Researcher: The target is a bacterial sterol-binding protein: MTTAREKMKEIGERLAARSAEASSIGGVFRFDLQGEGGGTFLVNLRDAIGVQEGDGPAACTLRLSTGDFLDLVAGKVSGQELFFGQRLTVEGDMGLALKLQALMDLLR

The starting nanobody, numbered sequentially along its chain, is: QVQLVESGGGLVQAGGSLRLSCAASGFTSDYAILAWYRQAPGKEREWVAAIIVPGDETKYADSVKGRFTISRDNAKNTVYLQMNSLKPEDTAVYYCYVWGRRNYWGQGTQVTVSA

Here is the predicted structure of the unmutated complex.
């Protein structure tokens, strides 16, 4: 069973390898991953490209289950499906939230 | 194939108004977020406004609240940006964006606001 921490470590490594592309998205996402194996993570695409576990300043917050997050990263479900299915909530900068697919594309 | 074509840009004096249109073809907007972004030379592309389909709830960047209005015409498959009380700092290329099952950008339309 993959935990959020394990997946986010992999994500941080991929972002570092593609830092120029990551910085073209910009901003800081907060992921609030609910349920077992979850947690709060900052995905920084602005200055310190990478992933940090824990709370902090972010332009937008995305709340979804850990399982849905893992499926989203794997490409098994889209952000649009989750949002309109009320499985993803968005707070803060809508403009950054709408770049979620660009972020997912970096992770493939 | 989906295409987004912006129009309505141009040169206007400060305090004036423009209405941008974004016509979508090859796209059905059953569940999507339609948005406008803008990019000034040498700056990052920034979000301006969004409208959520269905329901037509609207969201705005703080810099444009009270001056800009996003709307849509579902029959024409078109999204609009009404820009009032324009300022020189609104000068940018304005892009239409669709967030849905797939995501699409338009080609952009230039808005220039002179003092």
């Amino acid at each position: 069973m993959t935990t959020a921490r394990e997946k986010m470590k992999e994500i941080g490594e991929r972002l570092a390898a593609r830092s120029a592309e990551a910085s073209s998205i910009g901003g800081v996402f907060r992921f609030d991953l609910q349920g077992e194996g979850g947690g709060t993570f900052l995905v920084n695409l602005r200055d310190a490209i990478g992933v940090q576990e824990g709370d902090g300043p972010a332009a937008c917050t995305l709340r979804l289950s850990t399982g849905d997050f893992l499926d989203l990263v794997a490409g098994k479900v889209s952000g649009q499906e989750l949002f309109f299915g009320q499985r993803l909530t968005v707070e803060g900068d809508m403009g950054l939230a709408l770049k979620l697919q660009a972020l997912m594309d970096l992770l493939r | 194939q989906v295409q987004l074509v912006e129009s309505g840009g141009g040169l206007v004096q400060a305090g004036g108004s423009l209405r941008l249109s974004c016509a979508a073809s090859g796209f059905t907007s059953d569940y999507a977020i339609l948005a406008w972004y803008r990019q000034a030379p040498g700056k990052e592309r920034e979000w301006v406004a969004a409208i959520i389909v269905p329901g037509d709830e609207t969201k705005y960047a703080d810099s444009v609240k009270g001056r800009f209005t996003i709307s849509r015409d579902n029959a024409k498959n078109t999204v609009y940006l009404q820009m009032n009380s324009l300022k020189p700092e609104d000068t940018a290329v304005y892009y239409c964006y669709v967030w849905g099952r797939r995501n699409y950008w338009g080609q952009g339309t230039q808005v220039t606001v002179s003092a």

Modeller: All structures and binding effects here are computed predictions, not measurements.

Researcher: The first round puts serine in place of Ile33, a CDR1 residue that rests against the target's Phe83 and Leu98. Does that make the binder less effective?

Modeller: Yes, far less effective than the parent, by prediction, and no reliable binding arrangement emerges. Small, polar serine probably cannot cover those two hydrophobic side chains as isoleucine does. Ile33 stays.

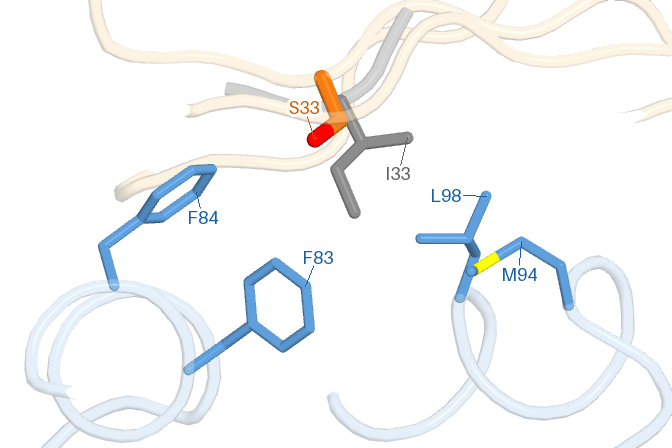
Serine (orange) in place of Ile33 (gray), overlaid on the parent's pose, with target residues Phe83, Phe84, Met94 and Leu98 (blue). Throughout, dashed lines are the polar contacts of just the one model drawn; only those that persist from model to model count as bonds in the text.

Researcher: CDR1's Ala35 just grazes the target's Leu98. True or false: valine in place of Ala35 would outperform the parent.

Modeller: False, it is predicted to underperform badly, and its placement becomes uncertain. There may be no room for two extra methyl groups, so alanine remains.

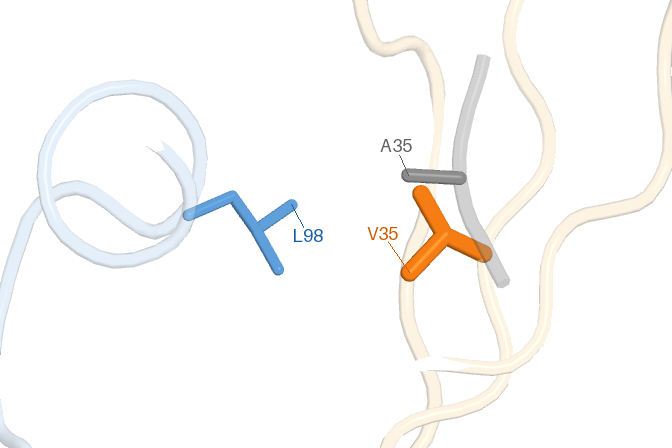
Valine in place of Ala35, with the target's Leu98.

Researcher: Now arginine in place of Tyr31 in CDR1, with aspartate in place of Tyr97 and alanine in place of Gly100 in CDR3. Tyr31 lies against target Phe84, and its backbone hydrogen-bonds to target Gln80, which Gly100 brushes. Tyr97 contacts target Leu98 and hydrogen-bonds to its backbone. Beneficial, detrimental or neutral?

Modeller: Strongly detrimental in the prediction, with no dependable complex, and all three are dropped. Trading two aromatic rings for charges beside hydrophobic residues is a plausible cause, but the edits' effects cannot be separated.

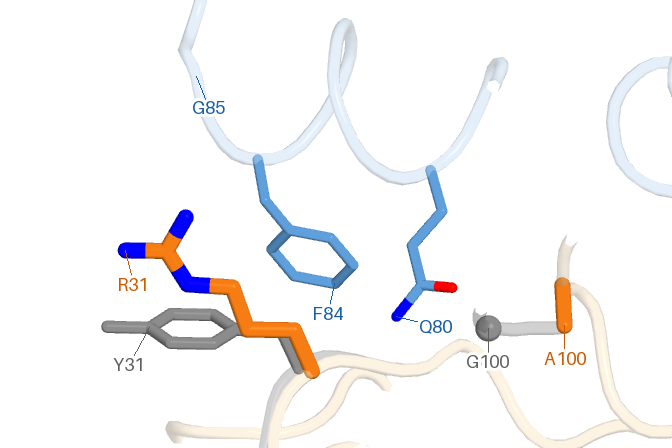
Arginine in place of Tyr31 and alanine in place of Gly100, with the target's Gln80, Phe84 and Gly85.

Researcher: Take leucine in place of Tyr31, valine in place of Ile33 and threonine in place of Tyr97. The original residues together cover the target's Phe83, Phe84 and Leu98. Predict the consequence for engagement.

Modeller: Much weaker engagement is expected, and the binder has no clear position. All three side chains shrink, which may leave that hydrophobic patch poorly covered. The parent stands.

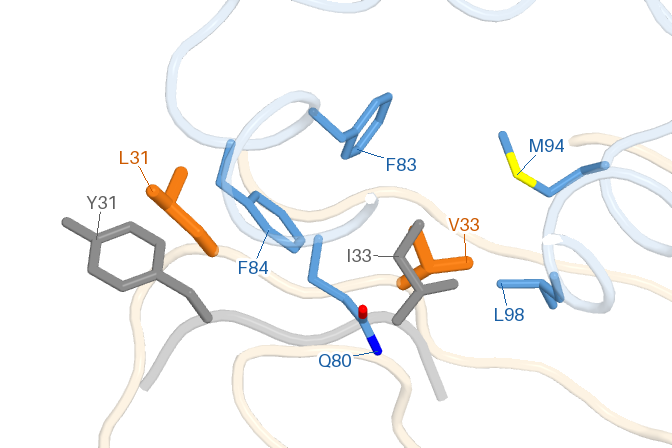
Valine in place of Ile33 and leucine in place of Tyr31, with the target's Gln80, Phe83, Phe84 and Leu98.

Researcher: I'd welcome your opinion on leucine in place of Gly100, which only skims the target's Gln80. Does affinity go up or down?

Modeller: Predicted affinity goes sharply down, and the new contacts cannot be trusted. Glycine fits tight spaces and allows unusual backbone angles, and CDR3 may need either property. Gly100 stays.

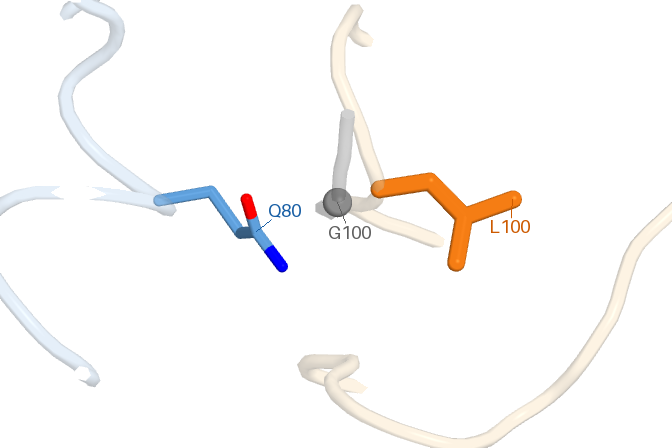
Leucine in place of Gly100, overlaid on the parent's pose, with the target's Gln80.

Researcher: Give me a call on lysine in place of Arg101, a CDR3 residue in marginal contact with the target's Gln80: keep, cut or indifferent?

Modeller: Keep; modelled binding improves, and this becomes the parent. Lysine retains the positive charge and the same faint contact, so the interface offers no clear explanation.

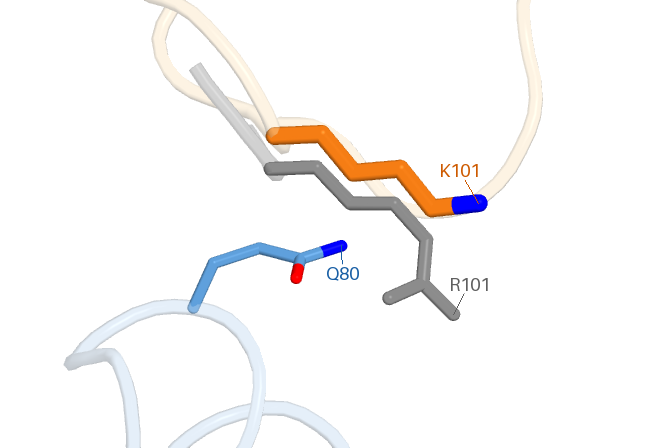
Lysine in place of Arg101, with the target's Gln80.

Researcher: Does tryptophan in place of Ile33, which meets the target's Phe83 and Leu98, render the binder less effective?

Modeller: Yes, it is predicted to be much less effective, with no settled fit. Tryptophan is hydrophobic but probably too bulky. Together with serine, it suggests that both size and nonpolar character matter here. Isoleucine is retained.

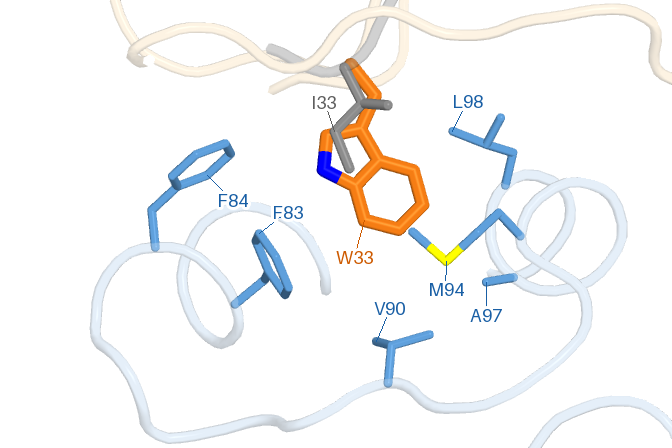
Tryptophan in place of Ile33, with target residues including Phe83, Phe84, Met94 and Leu98.

Researcher: Trp99 in CDR3 spreads across the target's Gly79, Gln80, Phe83 and Leu98. True or false: leucine in place of Trp99 would bind better than the parent.

Modeller: False, computed binding is far worse, and no convincing complex forms. Leucine presumably cannot span the surface that the broad indole ring covers. Trp99 stays.

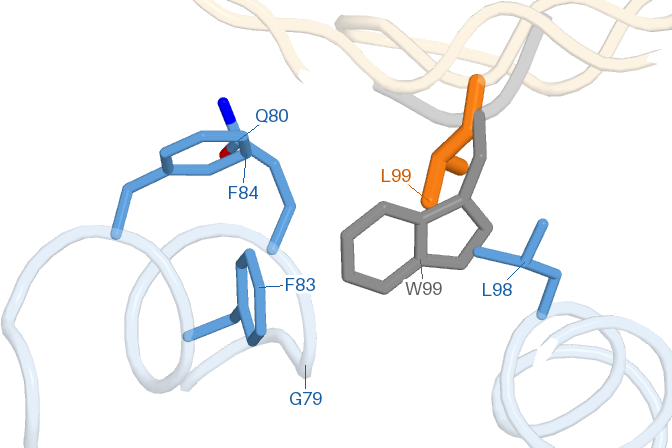
Leucine in place of Trp99, overlaid on the parent's pose, with the target's Gly79, Gln80, Phe83 and Leu98.

Researcher: Choose a label for valine in place of Ala32, a CDR1 residue that grazes the target's Phe84: beneficial, detrimental or neutral.

Modeller: Beneficial, as predicted, so Val32 joins Lys101 in the parent. Valine still only grazes that ring, and the binder's Tyr37 loses its packing against target Gly95. The contacts don't explain the gain, though valine might help shape CDR1.

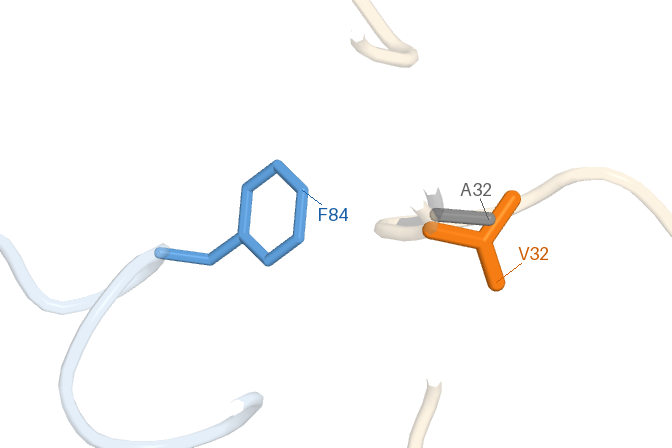
Valine in place of Ala32, with the target's Phe84.

Researcher: The binder's Tyr31 still leans on target Phe84 and bonds through its own backbone to target Gln80. Predict what phenylalanine in place of Tyr31 does to engagement.

Modeller: Engagement is expected to be far weaker, with the binder's position unresolved. Only a hydroxyl is removed, and neither contact obviously needs it, so the size of the loss is unexplained. Tyrosine remains.

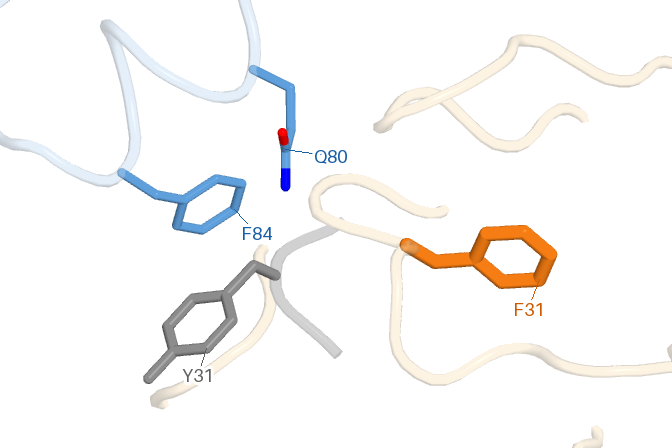
Phenylalanine in place of Tyr31, overlaid on the parent's pose, with the target's Gln80 and Phe84.

Researcher: This round combines phenylalanine in place of Tyr31, arginine in place of Gly100 and glycine in place of Asn103. The two CDR3 residues lightly touch the target's Gln80 and Gln101, respectively. In your view, is affinity pushed up or down?

Modeller: Far down in the prediction, without a trustworthy arrangement, and none is kept. The phenylalanine edit does comparable harm alone, so this says little about the other two.

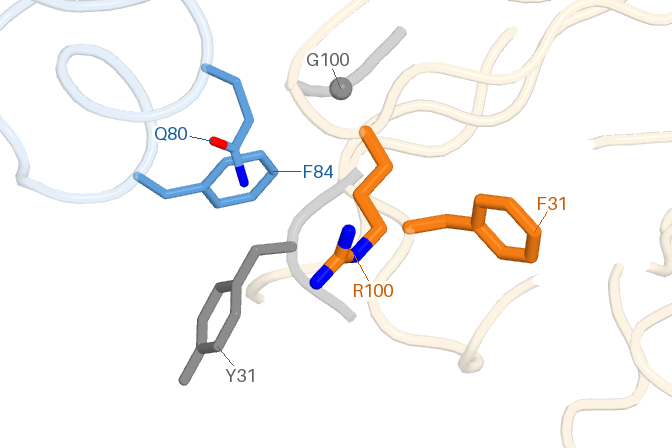
Phenylalanine in place of Tyr31 and arginine in place of Gly100, overlaid on the parent's pose, with the target's Gln80 and Phe84.

Researcher: Next are alanine in place of Tyr31, isoleucine in place of Val53 and arginine in place of Tyr97. CDR2's Val53 skims target Phe84, where Tyr31 rests, while Tyr97 bonds to the backbone of target Leu98. Keep, cut or indifferent?

Modeller: Cut; predicted binding worsens greatly, and the binder cannot be placed reliably. Losing both tyrosines is the likeliest cause, while the isoleucine's own effect is unknown.

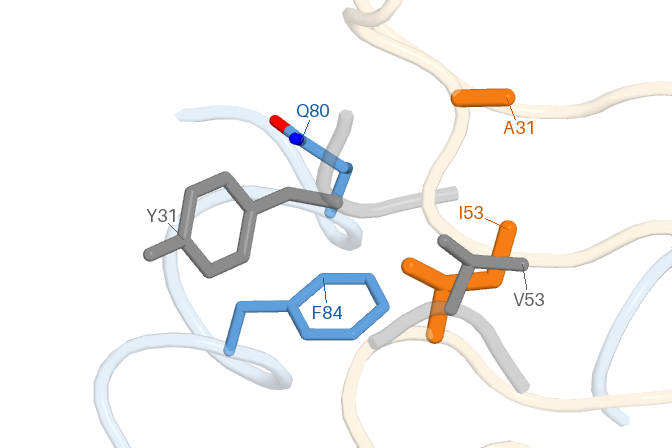
Alanine in place of Tyr31 and isoleucine in place of Val53, overlaid on the parent's pose, with the target's Gln80 and Phe84.

Researcher: Arginine in place of Tyr97 now comes with valine in place of Ile52 and phenylalanine in place of Asn103. CDR2's Ile52 sits against target Phe83 and Phe84, while Tyr97 bonds to target Leu98 and Asn103 brushes target Gln101. Is the binder less effective?

Modeller: Yes, far less in the prediction, with no well-defined complex. Trimming a hydrophobic contact and bringing a charge near the target's Leu98 could both contribute. The parent is unchanged.

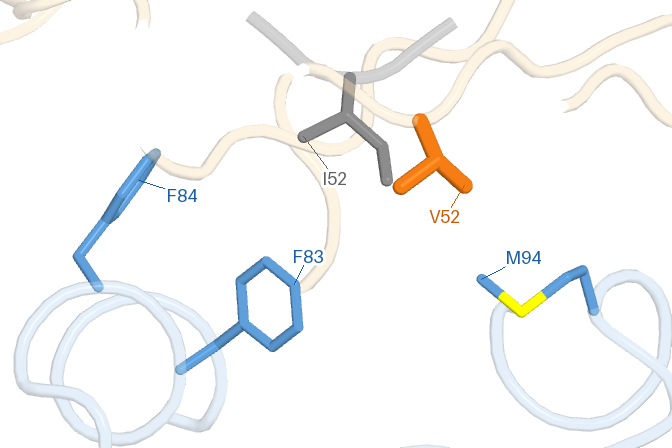
Valine in place of Ile52, with the target's Phe83, Phe84 and Met94.

Researcher: Ser29 in CDR1 makes no lasting contact with the target. True or false: phenylalanine in place of Ser29 would outperform the parent.

Modeller: False, the two are predicted to roughly tie. The ring finds no consistent partner either, which probably explains the indifference. The parent keeps serine.

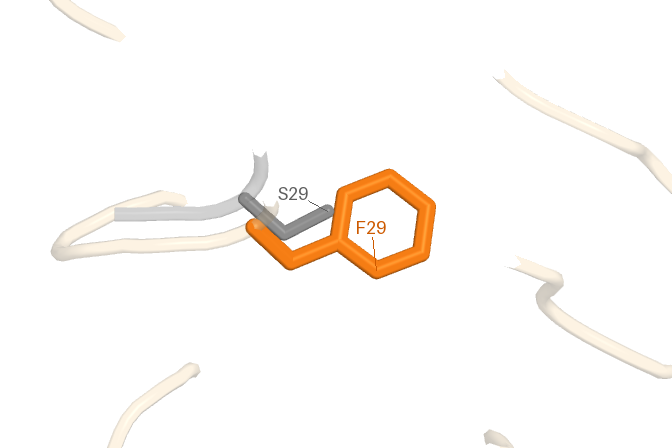
Phenylalanine in place of Ser29, with no target residue near enough to draw.

Researcher: Thr58 in CDR2 also lacks a stable target contact. Is leucine in place of Thr58 beneficial, detrimental or neutral?

Modeller: Detrimental to computed binding, so it is dropped. Leucine gains no regular contact, leaving the loss unexplained at the interface. Threonine may better support the local strand.

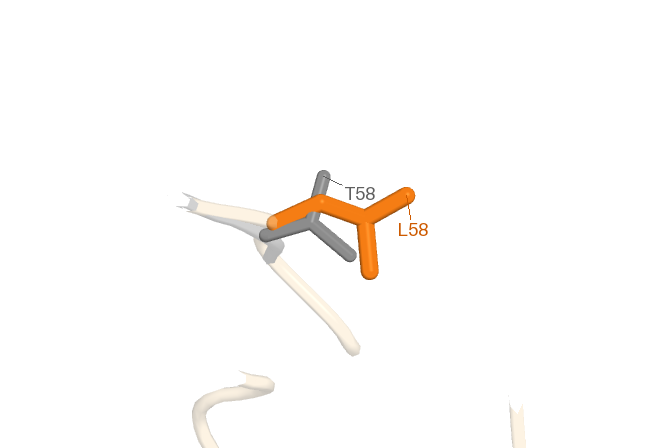
Leucine in place of Thr58, with no target residue near enough to draw.

Researcher: CDR1 now takes arginine in place of Tyr31, alanine in place of Val32 and leucine in place of Ile33. This stretch meets the target's Gln80, Phe83, Phe84 and Leu98. What consequence do you predict for engagement?

Modeller: Weaker predicted engagement, so the parent stands. Arg31 lies against target Phe84 and bonds to its backbone, Ala32 grazes that residue, and Leu33 meets target Met94 and Leu98 but leaves Phe83. The binder's Trp99 gains contact with target Phe84 as Ile52 loses it, and its Tyr37 and Tyr97 lose their hydrogen bonds to the target backbone. The new contacts apparently don't repay those losses.

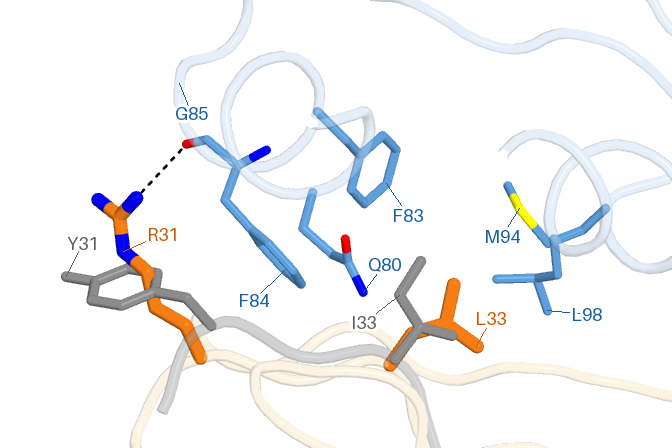
Leucine in place of Ile33 and arginine in place of Tyr31, with target residues including Phe83, Phe84, Met94 and Leu98.

Researcher: What is your opinion of phenylalanine in place of Ser29, proline in place of Lys101 and tyrosine in place of Asn103? Ser29 has no regular partner, and the others just reach target Gln80 and Gln101, respectively. Affinity up or down?

Modeller: Up, by prediction, and all three enter the parent. Pro101 settles against target Gln80, while Tyr103 covers target Gln101 and Ala102 and hydrogen-bonds to Asp105. The binder's Tyr37 gains packing against target Gly95 and Lys99, as does its Tyr97 against target Leu98. Phe29 still has no partner and is neutral alone, so the CDR3 pair probably supplies the gain, perhaps by stiffening the loop and widening the interface. Neither is isolated.

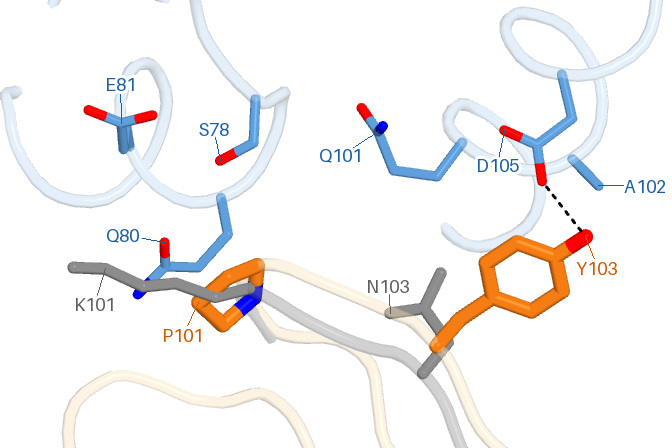
Tyrosine in place of Asn103 and proline in place of Lys101, with target residues including Gln80, Gln101, Ala102 and Asp105.

Researcher: The binder's Tyr97 now both presses against target Leu98 and bonds to its backbone. Your call on tryptophan in place of Tyr97: keep, cut or indifferent?

Modeller: Cut; modelled binding worsens severely, and the fit becomes uncertain. The larger ring lacks tyrosine's hydroxyl and probably cannot reproduce that bond in the same space.

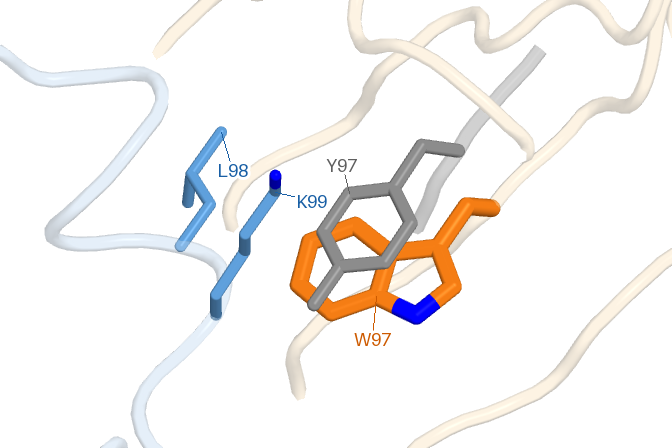
Tryptophan in place of Tyr97, with the target's Leu98 and Lys99.

Researcher: Does asparagine in place of Gly100, still in slight contact with the target's Gln80, make the binder less effective?

Modeller: Yes, it is predicted to be far less effective, so glycine stays. Asparagine gains a hydrogen bond to target Gln80, but the binder's Trp99 loses its contact with target Phe83 and a bond to the backbone of target Leu98. Its Tyr103 also loses the bond to target Asp105. As with leucine, adding a side chain here may distort CDR3.

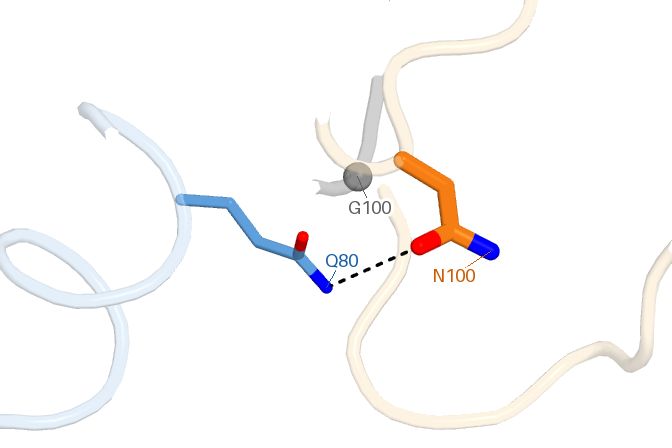
Asparagine in place of Gly100, with the target's Gln80.

Researcher: Which design is best overall?

Modeller: The one carrying Phe29, Val32, Pro101 and Tyr103, which has a confidently modelled interface and is predicted to bind far better than the start: QVQLVESGGGLVQAGGSLRLSCAASGFTFDYVILAWYRQAPGKEREWVAAIIVPGDETKYADSVKGRFTISRDNAKNTVYLQMNSLKPEDTAVYYCYVWGPRYYWGQGTQVTVSA

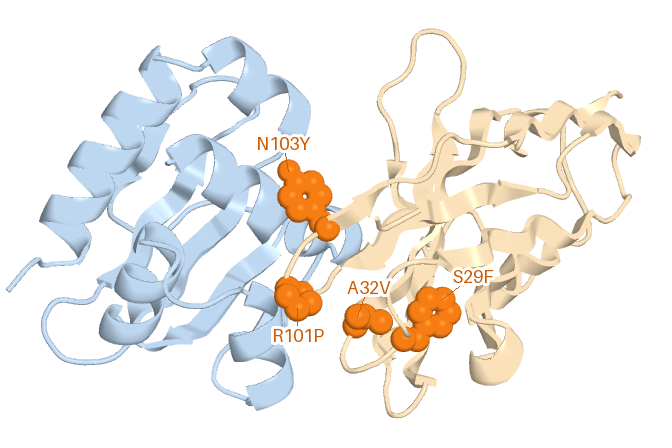
The whole final complex, with the target pale blue, the binder pale orange and side chains that differ from the start as orange spheres.

Researcher: What does this target want from a binder?

Modeller: The predictions favor close-fitting hydrophobic cover over the target's Phe83, Phe84 and Leu98. On the binder, that means tyrosine at 31, medium aliphatic side chains like Ile33 and Ile52, and the broad ring of Trp99. Tyr37 and Tyr97 add hydrogen bonds to the target backbone, while the binder's Trp47 and Lys59 cover target Met94. At the edge, Pro101 and Tyr103 are favored together, reaching target Gln80 and Asp105, and valine is preferred to alanine at binder position 32.

They disfavor enlarging the binder's Ala35 or Gly100, making position 33 small and polar or very bulky, and replacing Tyr31, Tyr97 or Trp99, where even another aromatic fails to stand in for either tyrosine. A new hydrogen bond appears to be a poor trade when the central contacts loosen around it.